Reading a nanobody interface with SirA, mutation by mutation

The target is the response regulator SirA from Endozoicomonas.

Target sequence: MIEVDVELDLKGMSCPMPLLKAKQALSKMNQGEVLRVQATDPGSVRDFACFARISGHKLLASDDTAGVFVFTLEHK

Starting nanobody, numbered sequentially along the chain: EVQLVESGGGLVQPGRSLTLSCAASGFTVSDYIMGWYRQAPGKQRELVAAIVDEDIYYADSVKGRFTISRDNAKNSIYLQMNSLRPEDTALYYCAATTREDKTFYWGQGTQVTVSS

Structure prediction before any mutation:
Amino acid sequence: MIEVDVELDLKGMSCPMPLLKAKQALSKMNQGEVLRVQATDPGSVRDFACFARISGHKLLASDDTAGVFVFTLEHK
Amino acid sequence: EVQLVESGGGLVQPGRSLTLSCAASGFTVSDYIMGWYRQAPGKQRELVAAIVDEDIYYADSVKGRFTISRDNAKNSIYLQMNSLRPEDTALYYCAATTREDKTFYWGQGTQVTVSS
């Protein structure tokens, strides 16, 4: 079980706002801390995957259940 | 009390430039996600540009023509709009939010009209 340090409920927000709020949260977190984000805009799947690749933060999980996307990221 | 006051809108010819300003009070702009939205008649409000920490986002339709900036000393953000097109005609709003806030603080908007 991944222990989560910060959790954001961003369901109902249109892209790119879920990613921007996640970026702000990560900027205030320490190395190794875990962020979990819930979102409903399908564009978030690509946004978070691309962001993890470019930033170096680790995308530990990317789940889709009934239109709710859950992204789990570890701060680099 | 949070306030956002936009200025700098106007009527300009295609190809010209405008600079929009947004002065914030009641909070520190560097602690917020700051952005510019626009709404054209009959369309939904869309994000044009945003700045958070050192990251900047632009909508594809304005990338390369618009520049967002932040002046922490003046607690303000700006939108430099170059090479304006008729399609940029809209009411432009300054907006502020944080990671935890699902709602936005909005200014009253400043009208930009690009027409011959």

Every structure and verdict here is a computed view of the interface, not a laboratory measurement.

What does Y32N+Y57F+D101N, with a mutation in each of the binder's CDR loops, do to the starting nanobody? It is predicted to be damaging, so the start remains the incumbent, the best design so far. Neither version can be placed reliably on SirA, which leaves no contacts to explain the difference.

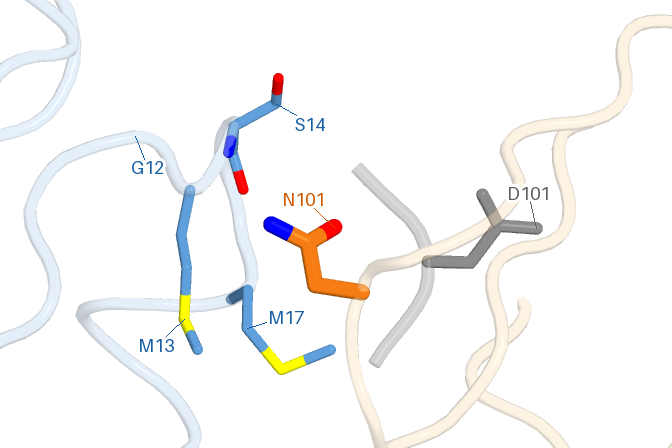
D101N near target Gly12, Met13, Ser14 and Met17, with the old binder laid onto the new pose; close-ups show old side chains in gray, new ones in orange and target residues in blue. Only one of the repeated predictions is pictured each time, with dashes for its possible hydrogen bonds; the discussion ignores those that don't recur across predictions.

How does I56T+T98Y+D101S fare? This set is predicted to be advantageous and becomes the incumbent. The binder now takes a definite position, with CDR3 residues Tyr98 and Ser101 making backbone hydrogen bonds to Lys21 on a target helix. Thr56, in CDR2, has no lasting contact with SirA. The mutations arrive together, so none can take sole credit.

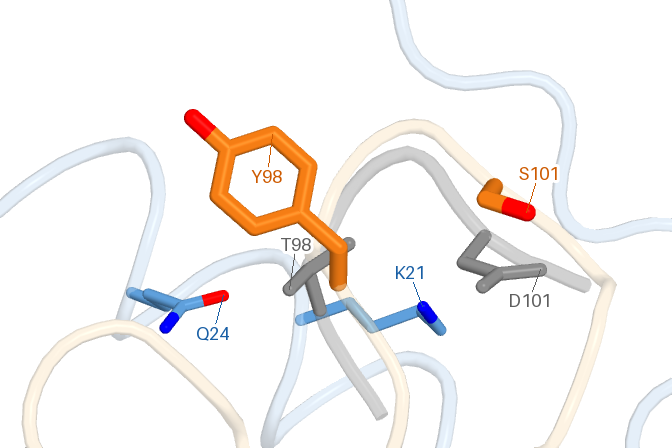
T98Y+D101S with target Lys21 and Gln24.

What follows from Y32V+S101N+K102R? The prediction is that it is damaging. In the incumbent, binder Tyr32 grazes target Gln24, and binder Ser101 has its backbone bond to target Lys21. Binder Lys102 rests against target Asp9 and Leu10, forming a salt bridge to Asp9 and a hydrogen bond to the Lys11 backbone. The new design has no dependable placement, and the responsible mutation cannot be singled out.

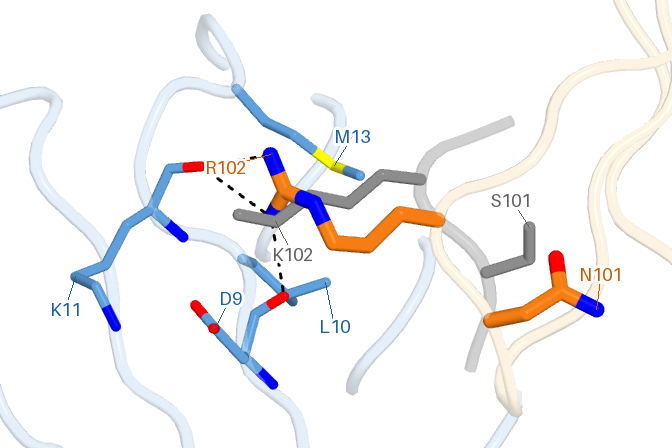
S101N+K102R with target Asp9, Leu10, Lys11 and Met13.

Where does I33Q+D55E+R99L lead? It is predicted to be severely damaging, with no clear binding position. In the incumbent, Ile33 of CDR1 lies against target Met17, Leu20, Lys21 and Gln24, while Asp55 of CDR2 pairs with target Lys23. Binder Arg99 makes backbone hydrogen bonds to target Lys21 and Gln24 and sits against Gln24 and Ala25. A polar glutamine may suit the largely nonpolar surface under Ile33 poorly, though the other mutations could also contribute.

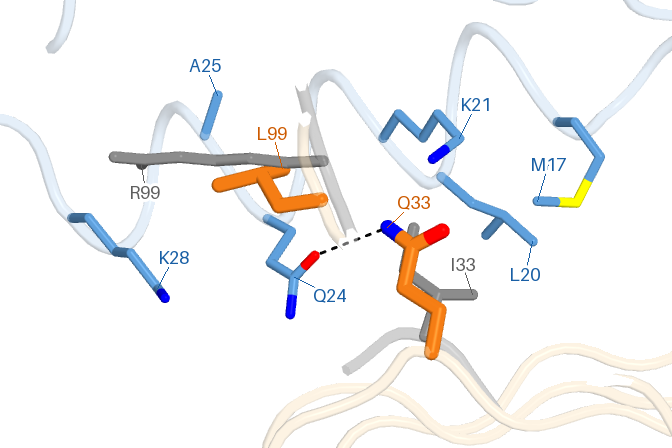
I33Q+R99L with target Met17, Leu20, Lys21, Gln24, Ala25 and Lys28.

What about Y32T+I33M+V52T? This too is predicted to be strongly damaging. All three original binder residues meet target Gln24, Tyr32 only faintly, and after the change the binder's position is uncertain. Methionine is longer and more flexible than isoleucine, and threonine puts a hydroxyl where valine has a methyl group. Either could disturb a close fit against the helix.

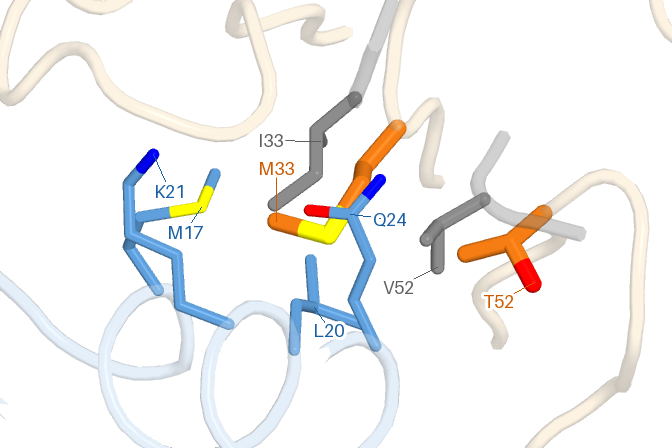
I33M+V52T with target Met17, Leu20, Lys21 and Gln24.

What does V52E do alone? It is predicted to be highly damaging. Val52, in the binder's CDR2, nestles against target Gln24, and with glutamate there no reliable complex emerges. The likely reason is that a site fitted to a small nonpolar group cannot take a longer, charged one.

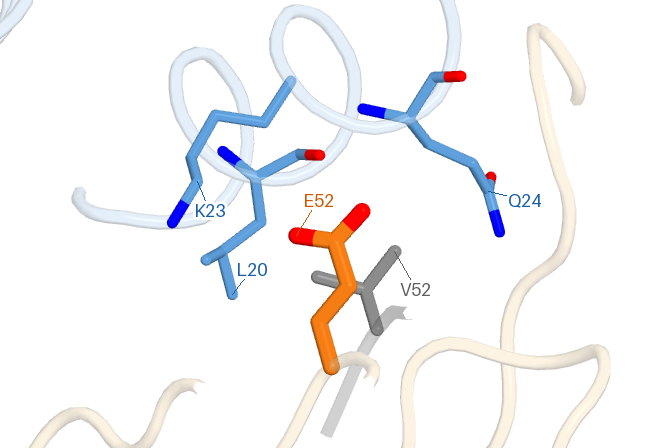
V52E with target Leu20, Lys23 and Gln24.

How does CDR3 respond to R99S+K102P? The pair is predicted to be advantageous and is carried forward. Binder Ser99 fits against target Lys21, Gln24 and Ala25 and keeps the backbone hydrogen bond to Gln24, while binder Glu100 gains a salt bridge to target Lys28. Pro102 gives up the lysine's contacts, and binder Ile33 and Phe104 lose their packing with target Met17 and Met13, respectively. A smaller residue at 99 may let the loop settle well enough to outweigh these losses.

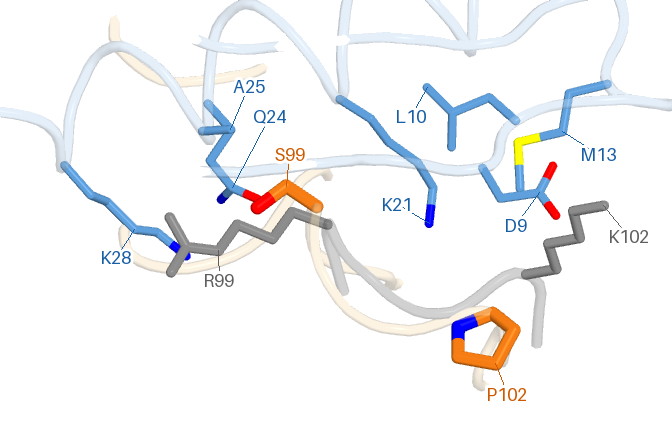
R99S+K102P with target Asp9, Leu10, Met13, Lys21, Gln24, Ala25 and Lys28.

What happens when Y98T restores the starting threonine? The reversal is predicted to be advantageous, giving a new incumbent. Binder residue 98 makes the same backbone hydrogen bond to target Lys21 with either side chain, so the ring is not needed for it. Binder Ser99 loses its packing against target Gln24. These contacts do not account for the gain.

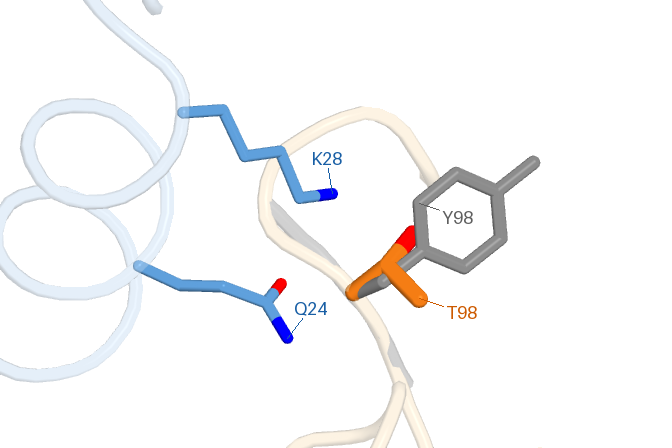
Y98T with target Gln24 and Lys28.

What is the effect of T97I? Heavily damaging is the prediction. Thr97, in the binder's CDR3, both touches target Lys21 and hydrogen bonds to it, whereas the isoleucine design finds no settled position. Isoleucine keeps the branched shape but is larger and has no hydroxyl, which suggests that the hydroxyl, the small size or both matter here.

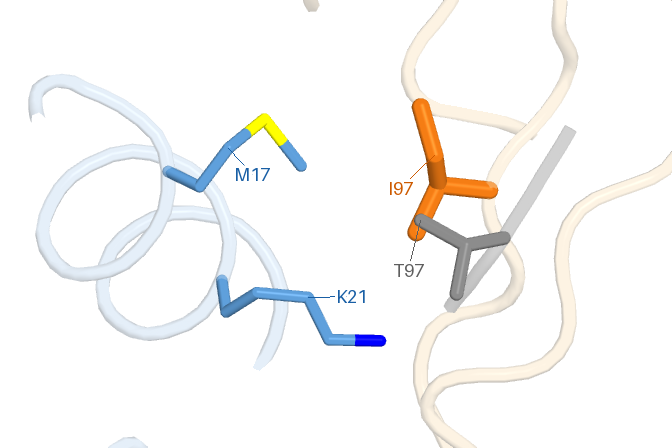
T97I with target Met17 and Lys21.

How does Y32N+V52N+F104V compare with the incumbent? It is predicted to be very damaging, and the binding geometry becomes unclear. Beforehand, binder Tyr32 skims target Gln24, binder Val52 presses on that same residue, and binder Phe104 lies against target Met17. Making 52 polar and shrinking 104 plausibly costs nonpolar packing, although their shares cannot be separated.

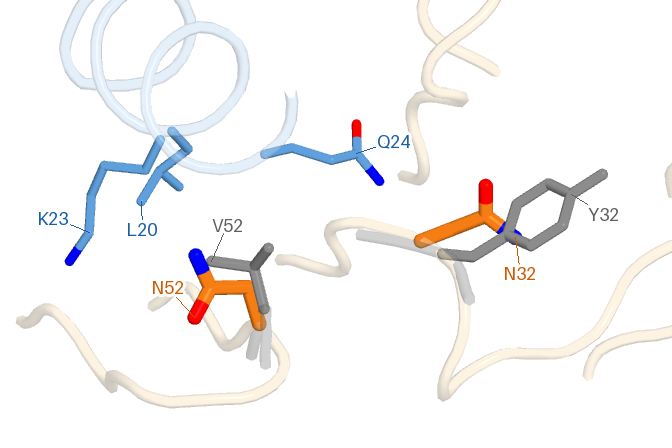
Y32N+V52N with target Leu20, Lys23 and Gln24.

What if S99R brings back the arginine? The mutation is predicted to be severely damaging. Binder Ser99 tucks against target Lys21 and Ala25 with a backbone hydrogen bond to Gln24, and the arginine design cannot be placed with confidence. A long, positive side chain may be awkward near target Lys21 and Lys28. Arg99 does fit in the earlier incumbent carrying Tyr98 and Lys102, so its cost appears to depend on the rest of the loop.

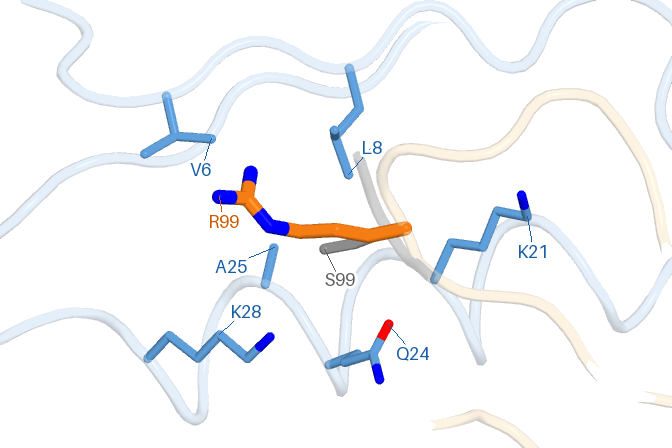
S99R with target Val6, Leu8, Lys21, Gln24, Ala25 and Lys28.

What comes of Y32F+S99N? The combination is predicted to be damaging. Binder Phe32 brushes target Gln24 just as tyrosine does. Binder Asn99 keeps the serine's contacts, adding packing against target Gln24 and a hydrogen bond to Lys28. The contacts offer no reason for the decline, a reminder that an added interaction need not improve a design.

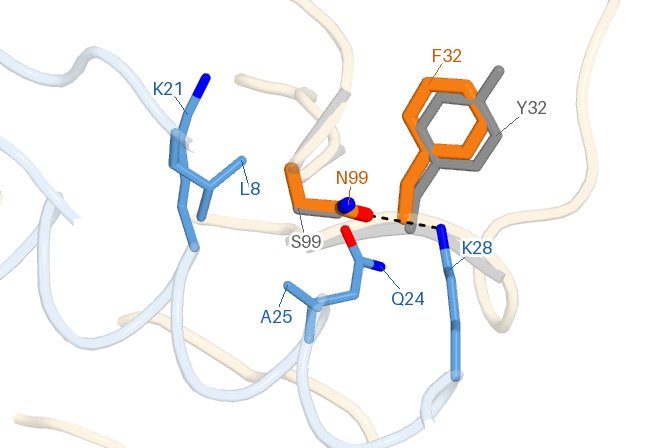
Y32F+S99N with target Leu8, Lys21, Gln24, Ala25 and Lys28.

How does S99G+E100L turn out? It is predicted to be strongly damaging. Binder Gly99 retains the backbone hydrogen bond to target Gln24 but has no side chain to set against Lys21 and Ala25. Binder Leu100 trades the salt bridge with target Lys28 for glancing contact with Val6, Leu8 and Ala25. The hydrogen bond from binder Asp53 to target Ser27 also disappears. Together these losses probably loosen the modelled hold on this end of the helix.

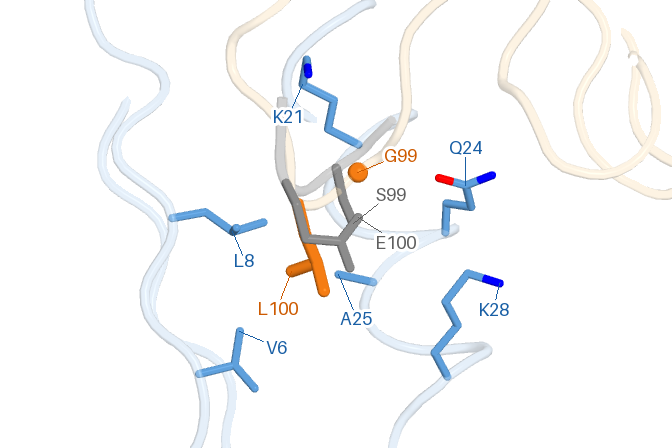
S99G+E100L with target Val6, Leu8, Lys21, Gln24, Ala25 and Lys28.

What does the negative charge of T98D bring? This mutation is predicted to be damaging. The backbone hydrogen bond to target Lys21 persists, and binder Ser99 regains packing against target Gln24, so the contacts leave the result unexplained. The aspartate forms no salt bridge despite the lysines on the target helix.

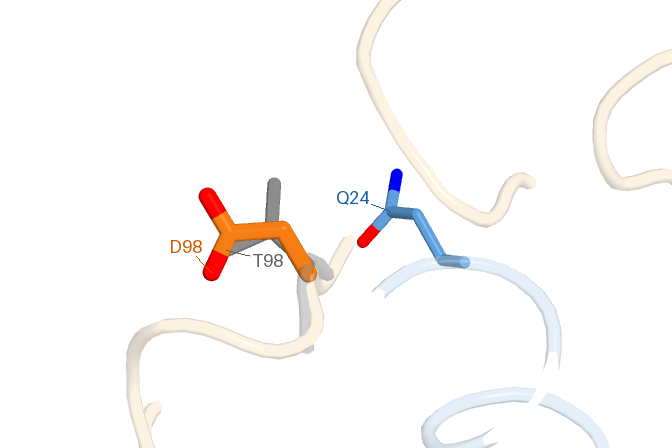
T98D with target Gln24.

Where does Y57H+T97D+S99V stand? It is predicted to be highly damaging, and no trustworthy arrangement of the two proteins remains. The mutations replace binder Tyr57, which leans on Pro16 in a target loop, along with the small hydroxyl-bearing Thr97 and Ser99 beside target Lys21. Aspartate at 97 might seem a natural partner for that lysine, but any benefit is not evident in this combination.

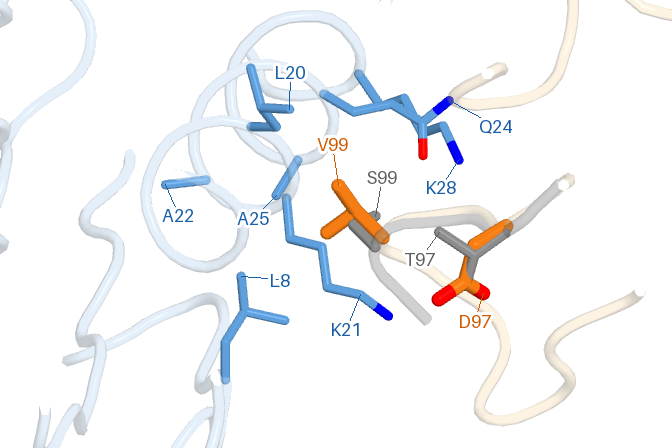
T97D+S99V, with the variant laid onto the earlier design's pose, near target Leu20, Lys21, Ala22, Gln24 and Ala25.

What does D55Y change in CDR2? It is predicted to be tolerated, roughly level with the incumbent, which keeps Asp55. The aspartate's salt bridge to target Lys23 gives way to tyrosine packing against target Leu20 and Lys23. Lysine offers both a charged tip and a hydrocarbon stem, and one kind of contact seems to compensate for the other.

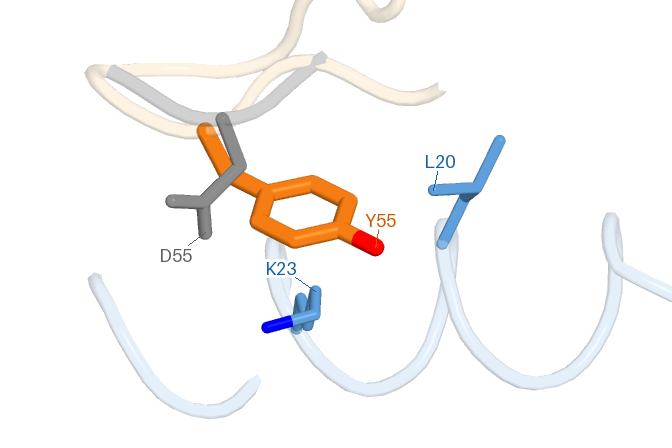
D55Y with target Leu20 and Lys23.

How does P102R perform? Arginine is predicted to be advantageous here and joins the incumbent. Binder Pro102 only grazes target Met13. Arg102 lies against that methionine, forms a salt bridge with target Asp9 and hydrogen bonds to the backbone of Asp9 and Lys11. Its reach and its positive, hydrogen-donating tip probably give CDR3 an anchor on the strand and loop beside the helix.

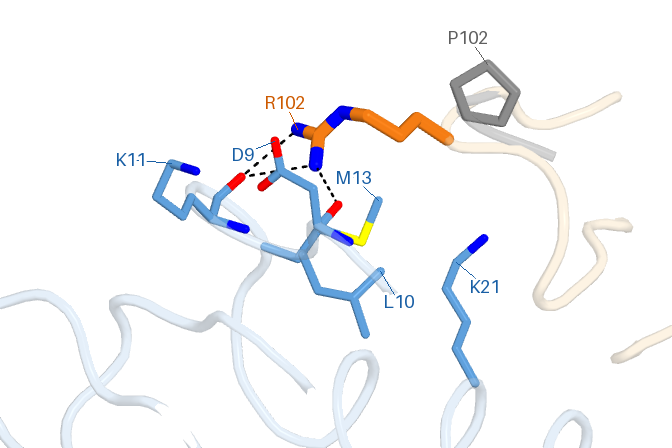
P102R with target Asp9, Leu10, Lys11, Met13 and Lys21.

What results from T98G+R102P+F104Y? The set is predicted to be severely damaging. Binder Gly98 still makes the backbone hydrogen bond to target Lys21, but Pro102 loses the arginine's contacts. Binder Tyr104 merely skims target Met17 and Lys21, where phenylalanine sits firmly against Met17. The links from binder Asp53 to target Ser27 and from binder Glu100 to target Lys28 vanish too, suggesting a disturbance that spreads beyond the mutated sites.

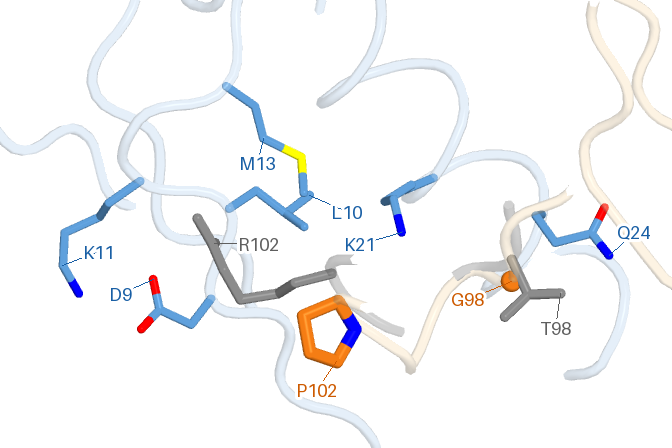
T98G+R102P with target Asp9, Leu10, Lys11, Met13, Lys21 and Gln24.

What does S99N+E100D+R102P do? It is predicted to be damaging. Binder Asn99 adds a hydrogen bond to target Lys28, but Asp100 loses the salt bridge to that lysine, perhaps because it is a carbon shorter than glutamate. Binder Pro102 again gives up the arginine's contacts and only brushes target Lys21. The new bond apparently does not repay these losses.

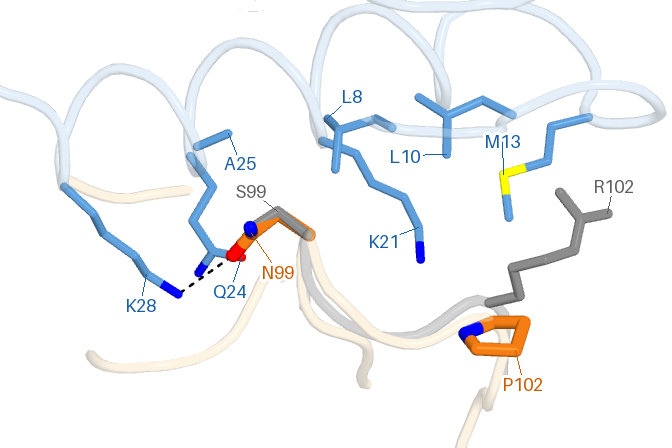
S99N+R102P with target Leu8, Leu10, Met13, Lys21, Gln24, Ala25 and Lys28.

The best design overall is the incumbent produced by P102R, which differs from the start by I56T+R99S+D101S+K102R. Together these mutations are predicted to be highly advantageous, and the interface is modelled with confidence.

Its sequence is: EVQLVESGGGLVQPGRSLTLSCAASGFTVSDYIMGWYRQAPGKQRELVAAIVDEDTYYADSVKGRFTISRDNAKNSIYLQMNSLRPEDTALYYCAATTSESRTFYWGQGTQVTVSS

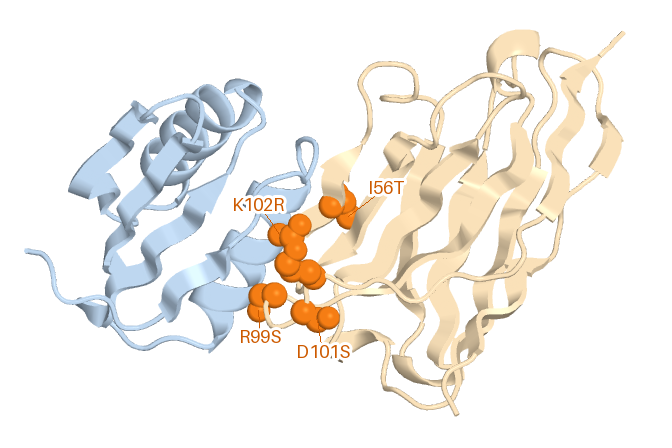
The whole final complex, with the target in pale blue, the binder in pale orange and side chains that differ from the start as orange spheres.

The predictions favor a binder whose CDR3 follows the SirA helix around Lys21, Gln24 and Ala25. That means threonine at binder position 97 to hydrogen bond with target Lys21, and a small serine at 99 to fit against the helix. Binder positions 98 and 101 make backbone hydrogen bonds, with threonine preferred to tyrosine or aspartate at 98. Long charged side chains secure either side: binder Glu100 reaches target Lys28, and binder Arg102 reaches target Asp9 and the nearby backbone.

Around this core, the predictions favor keeping the binder's nonpolar packing: Ile33 against target Leu20, Lys21 and Gln24, Val52 against target Gln24, Phe104 against target Met17, and Tyr57 and framework Leu47 against target Pro16. Of these, only Val52 is tested alone. Binder Asp31 and Asp53 add hydrogen bonds to target Gln24 and Ser27, respectively, and binder position 55 can meet target Lys23 with either aspartate or tyrosine.

The clearest choices to avoid in the binder, according to the predictions, are glutamate at 52, isoleucine at 97 and arginine at 99, along with proline in place of Arg102. Replacing Glu100 with leucine or aspartate also looks unfavorable, though that evidence comes only from combined mutations.